Reading an antibody interface on a cyclin domain, one substitution at a time

The target is a cyclin N-terminal domain-containing protein from Emiliania huxleyi, possibly just one domain of it: MSQRPPADYLERRQPHIQPKSREFLVDYLTETHAELRLHAESLFVTVFLLDSYLDRHEPVEARKLELVGITAMFLAAKYEE

The starting binder is an antibody Fv: VH: EVQLQQSGAELVKPGASVKLSCTSSGFTFSTNFMQWVKQRPEEGLEWIGRINLDKGRAKYDPKFQGKATITVDTSSNTAYLQLNSLTSEDTALYYCTRLYNTDRELKRYWGQGTLVTVSA VL: DIQMTQSPASLSASVGETVTITCRASGNIDILLSWFQQKQGKSPQLLVYSASNLADGVPSRFSGSGSGTQYSLKINSLQPEDFGTYYCQHPFFSQRTFGGGTKLEIK

The site is mostly helical. It mixes the target's acidic E23, D27, E31, E35 and E66 with hydrophobic and aromatic residues such as F24, Y28, L36 and F74, while R37 lies in a loop. Residues marked heavy-chain or light-chain are the binder's, numbered sequentially along each chain; the others are the target's.

All structures and effects here come from computed predictions, and none is measured. Each step tests a substitution against the parent sequence, the best design up to that point.

Step 1. Suppose heavy-chain R108L were present in CDR-H3. Would the antibody become a poorer binder?

Result: Yes, a far poorer one is predicted. Heavy-chain R108 forms a salt bridge with E35, which leucine cannot do, and the variant has no reliable placement on the target. The charge pairing probably helps anchor the complex.

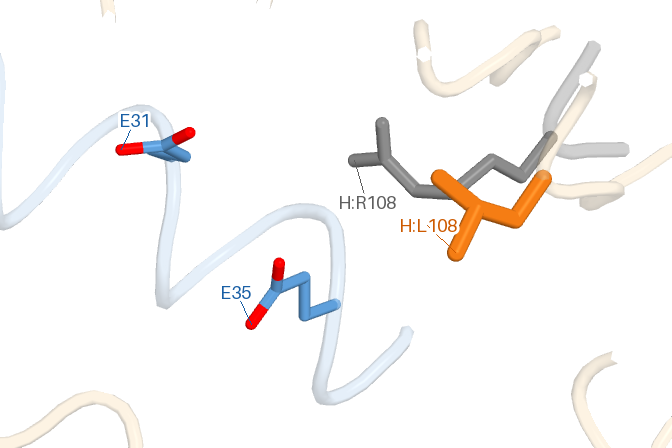
Heavy-chain R108L beside E31 and E35, with the old side chain gray, the new one orange and target residues blue. Dashes in these pictures mark polar contacts in a single prediction; a bond that most other predictions lack is treated as absent in the text.

Step 2. Would heavy-chain N101F, in CDR-H3, be a gain or a loss for binding?

Result: A large predicted loss. The asparagine only grazes A34, yet with phenylalanine the binding mode becomes uncertain. So faint a contact explains little, though the ring may be too bulky here.

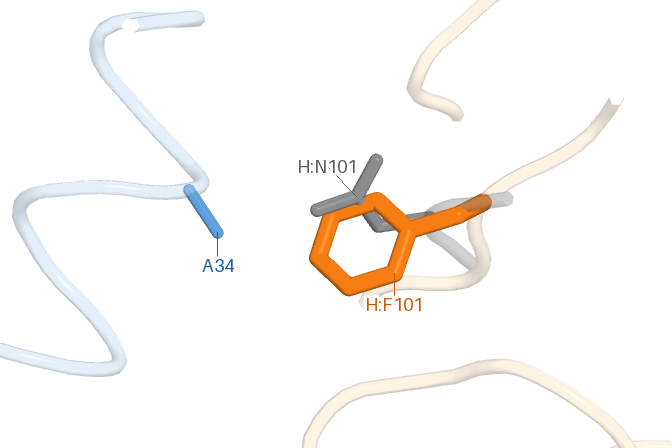
Heavy-chain N101F near A34, with the variant overlaid on the parent's pose.

Step 3. If heavy-chain N101M went in instead, would the complex be more or less stable?

Result: Much less stable, by prediction. Again, no dependable arrangement replaces the one in which asparagine brushes A34. Flexible methionine fares as badly as the rigid ring, suggesting that the position needs something small or polar.

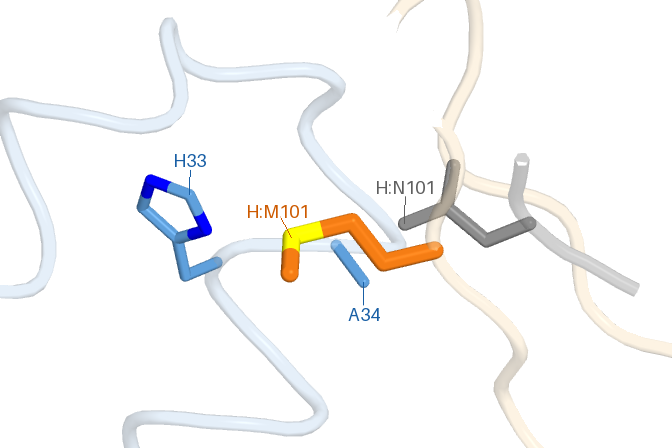
Heavy-chain N101M near H33 and A34, superimposed on the parent's pose.

Step 4. Would heavy-chain L106F, in CDR-H3, help or hurt the interaction?

Result: It is predicted to help. Leucine rests against R37 and makes a backbone hydrogen bond to it. Phenylalanine gives up that bond but lies against both E35 and R37, and its broad face plausibly covers their long side chains better. Heavy-chain L106F joins the parent sequence.

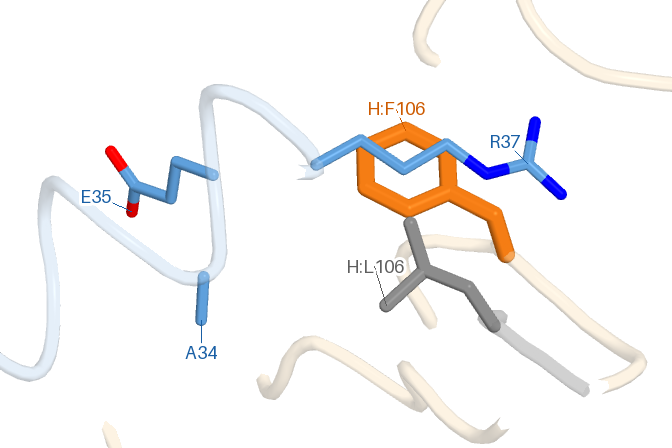
Heavy-chain L106F with A34, E35 and R37.

Step 5. Does heavy-chain R50G, in CDR-H2, damage the interface?

Result: No, binding is expected to hold. Glycine loses the arginine's packing and salt bridge with E31, and light-chain R96 loses its hydrogen bond to T32. Meanwhile light-chain F93 gains contact with F24, L25 and Y28, which may compensate. This salt bridge appears dispensable, but with no improvement the parent stays.

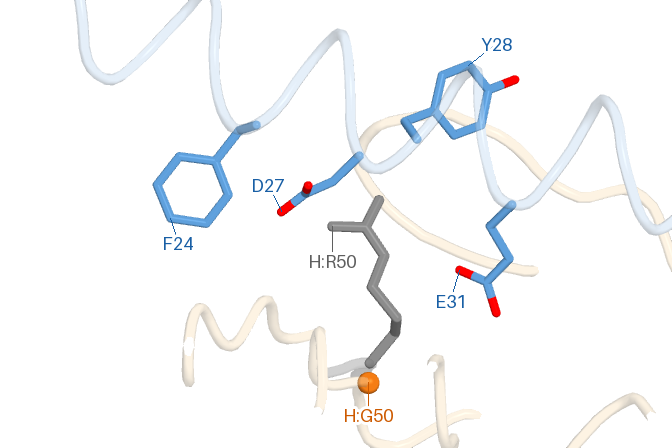
Heavy-chain R50G with F24, D27, Y28 and E31.

Step 6. Suppose light-chain S94T were present in CDR-L3. Would the antibody bind more poorly?

Result: No, it is modelled as about as good as before. Serine has a backbone hydrogen bond to E66, whereas threonine makes no lasting contact. Light-chain F93 again settles against F24, L25 and Y28, perhaps offsetting the loss. The parent is unchanged.

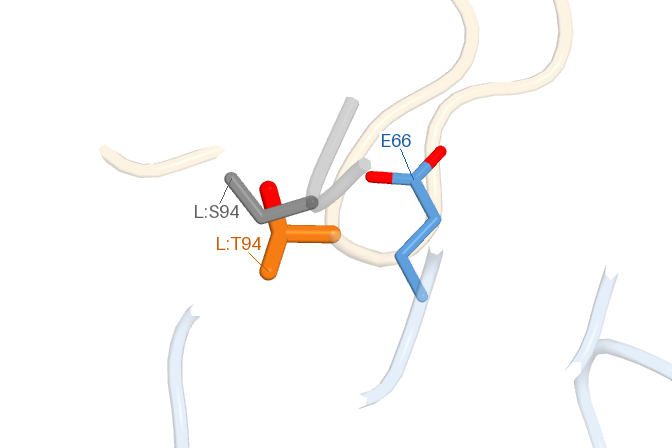
Light-chain S94T beside E66.

Step 7. Would heavy-chain F106V, in CDR-H3, be a gain or a loss?

Result: A large computed loss. Valine keeps the contact with R37 but not E35. Heavy-chain Q35 also loses its hydrogen bond to E35, and heavy-chain T31 and N101 lose their packing and hydrogen bond, respectively, with A34. Although light-chain F93 gains Y28, the short, branched valine seems unable to support this patch as phenylalanine does.

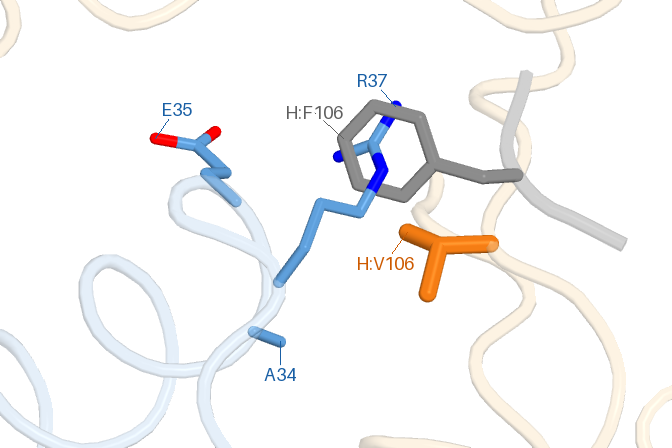
Heavy-chain F106V with A34, E35 and R37.

Step 8. If heavy-chain L99K went into CDR-H3, would the complex be more or less stable?

Result: Far less stable, according to the prediction. Leucine nestles against A34 and E35; lysine keeps only E35, adding a salt bridge. In CDR-L3, light-chain P91 and F93 lose backbone hydrogen bonds to Y28 and E66, and light-chain R96 stops packing against E31. Another positive charge near an acid already served by arginines may disturb more than it adds.

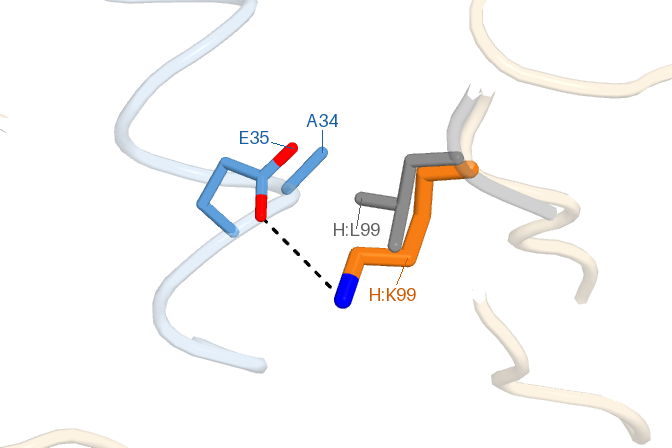
Heavy-chain L99K beside A34 and E35.

Step 9. Would light-chain F93W, in CDR-L3, help or hurt?

Result: Neither, really, in the prediction. In the current parent, phenylalanine touches E66 and makes a backbone hydrogen bond to it. Tryptophan keeps both and spreads across F24, L25, Y28 and L65. The wider contact brings no evident benefit, so the parent stays.

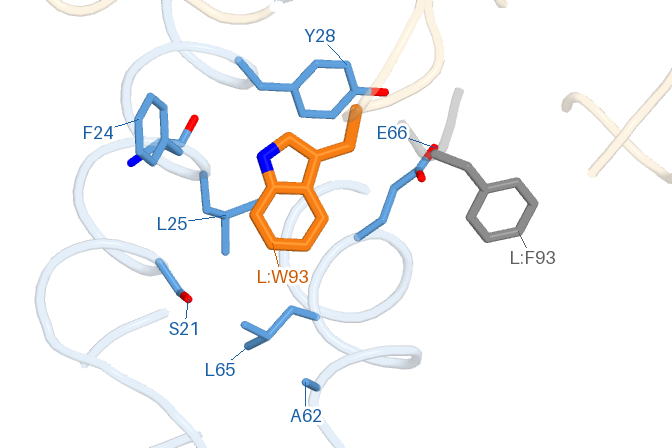
Light-chain F93W among S21, F24, L25, Y28, A62, L65 and E66.

Step 10. Does light-chain F93K damage the interface?

Result: No, predicted binding holds, and the parent is retained. Lysine loses the packing against E66 but preserves the backbone hydrogen bond, while light-chain S94 and R96 gain contact with Y28. With such different residues tolerated, the side chain here probably matters little.

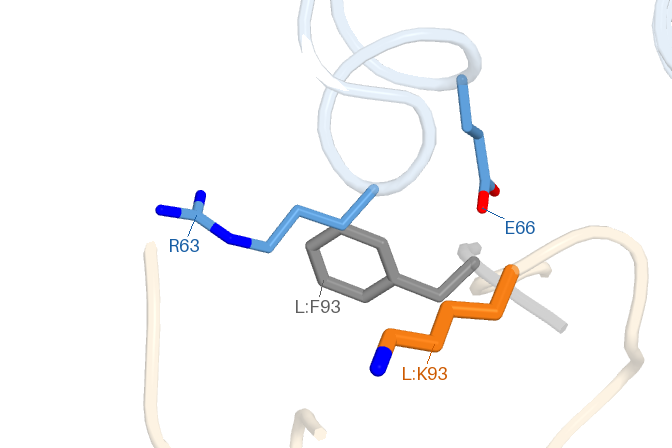
Light-chain F93K near R63 and E66.

Step 11. Suppose light-chain Y49F were present in the framework. Would the antibody become a poorer binder?

Result: No, it is expected to be about as good. Both rings lie against L36 and R37, so the tyrosine hydroxyl appears unnecessary. The parent keeps tyrosine.

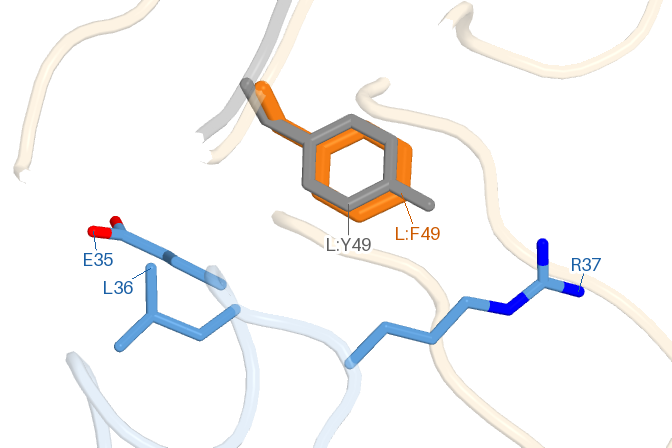
Light-chain Y49F with E35, L36 and R37.

Step 12. Would heavy-chain R50E, in CDR-H2, be a gain or a loss?

Result: A predicted loss. Glutamate trades the arginine's contacts with E31 for packing and a hydrogen bond with Y28, and the binder shifts. Heavy-chain K55 gains salt bridges to E23 and D27, and heavy-chain T31 leaves A34 to hydrogen-bond with E31. Heavy-chain F33 loses T30, and heavy-chain Q35 loses its bond to E31. Since glycine is tolerated, repulsion from E31 is a likelier cause than the missing salt bridge.

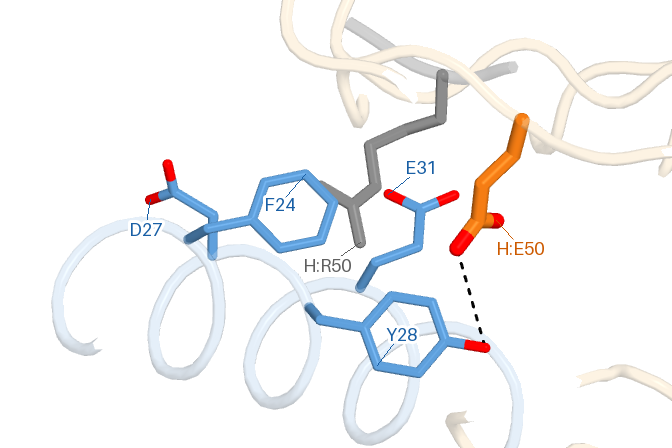
Heavy-chain R50E with F24, D27, Y28 and E31.

Step 13. If light-chain P91L went into CDR-L3, would the complex be more or less stable?

Result: More stable, as modelled. Leucine retains proline's backbone hydrogen bond to Y28 and also reaches E35. Light-chain F93 gains I70 but loses its backbone bond to E66, light-chain L32 leaves I70, and heavy-chain K59 leaves F24. The added packing around E35 may outweigh these losses. Light-chain P91L joins the parent sequence.

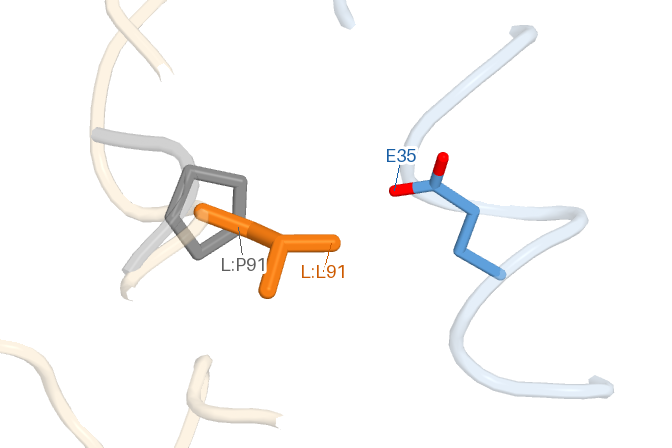
Light-chain P91L beside E35.

Step 14. Would light-chain Y49L, in the framework, help or hurt?

Result: Neither is predicted, so the parent stays. Leucine keeps tyrosine's contact with L36 but loses R37, and heavy-chain F106 slips off E35. An aromatic ring seems optional at light-chain 49, and touching E35 may be only part of what heavy-chain F106 contributes.

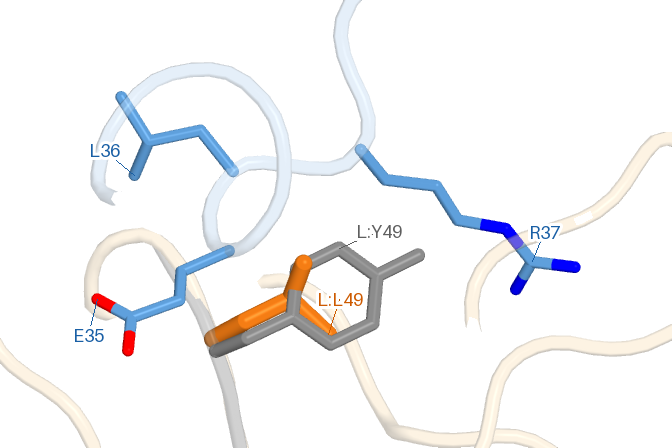
Light-chain Y49L with E35, L36 and R37.

Step 15. Does light-chain N53K, in CDR-L2, damage the interface?

Result: No, binding likely holds in the model. Neither residue steadily touches the target, so the new charge has no apparent partner. Heavy-chain K59 regains F24 without evident benefit, and the parent is unchanged.

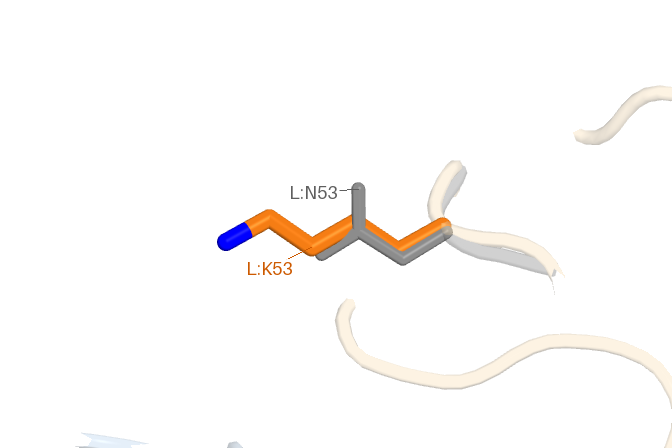
Light-chain N53K, with no target residue near enough to show.

Step 16. Suppose heavy-chain A58I were present in CDR-H2. Would the antibody bind more poorly?

Result: No, it is predicted to be about as good. Alanine and isoleucine both merely skim F24, so the extra bulk apparently finds nothing to grip. The substitution is not kept.

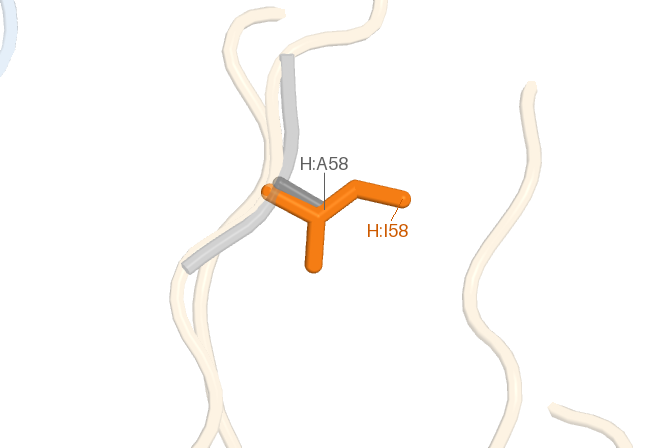
Heavy-chain A58I, with no target residue within drawing range.

The best design overall carries heavy-chain L106F and light-chain P91L. Its modelled interface is confident, and it is predicted to bind far better than the start.

Final sequence: VH: EVQLQQSGAELVKPGASVKLSCTSSGFTFSTNFMQWVKQRPEEGLEWIGRINLDKGRAKYDPKFQGKATITVDTSSNTAYLQLNSLTSEDTALYYCTRLYNTDREFKRYWGQGTLVTVSA VL: DIQMTQSPASLSASVGETVTITCRASGNIDILLSWFQQKQGKSPQLLVYSASNLADGVPSRFSGSGSGTQYSLKINSLQPEDFGTYYCQHLFFSQRTFGGGTKLEIK

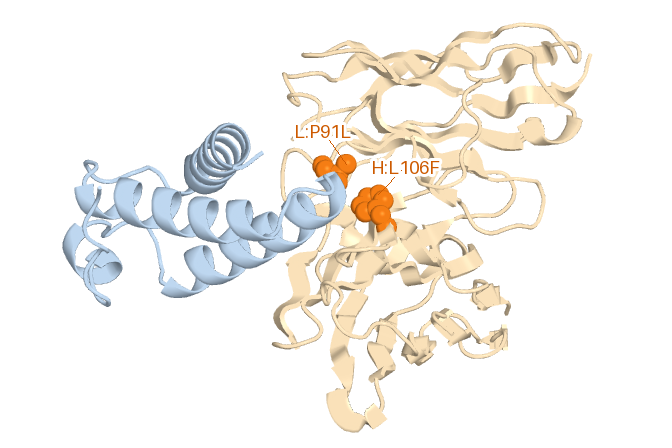
The whole final complex, with the target pale blue, the binder pale orange and side chains that differ from the start as orange spheres.

What does this target want from a binder? The predictions favor close packing and well-placed charge around E31, A34, E35 and R37. That means arginine at heavy-chain 108 to pair with E35, phenylalanine at heavy-chain 106, and leucine at heavy-chain 99 and light-chain 91. They also favor the small, polar heavy-chain N101, which hydrogen-bonds to the backbone of A34 in the final model.

Other contacts look supportive but are untested by substitution. Light-chain R96 pairs with E31 and E35, heavy-chain R57 with E23 and D27, and light-chain D56 with R37. Heavy-chain Q35 hydrogen-bonds to E31 and E35, heavy-chain F33 covers D27, T30 and E31, and light-chain L32 meets L36 and F74.

The predictions argue against removing the charge at heavy-chain 108, large hydrophobic residues at heavy-chain 101, valine at heavy-chain 106, lysine at heavy-chain 99 and an acid at heavy-chain 50. Light-chain 49, 53, 93 and 94 and heavy-chain 58 tolerate the substitutions tried, with no predicted gain.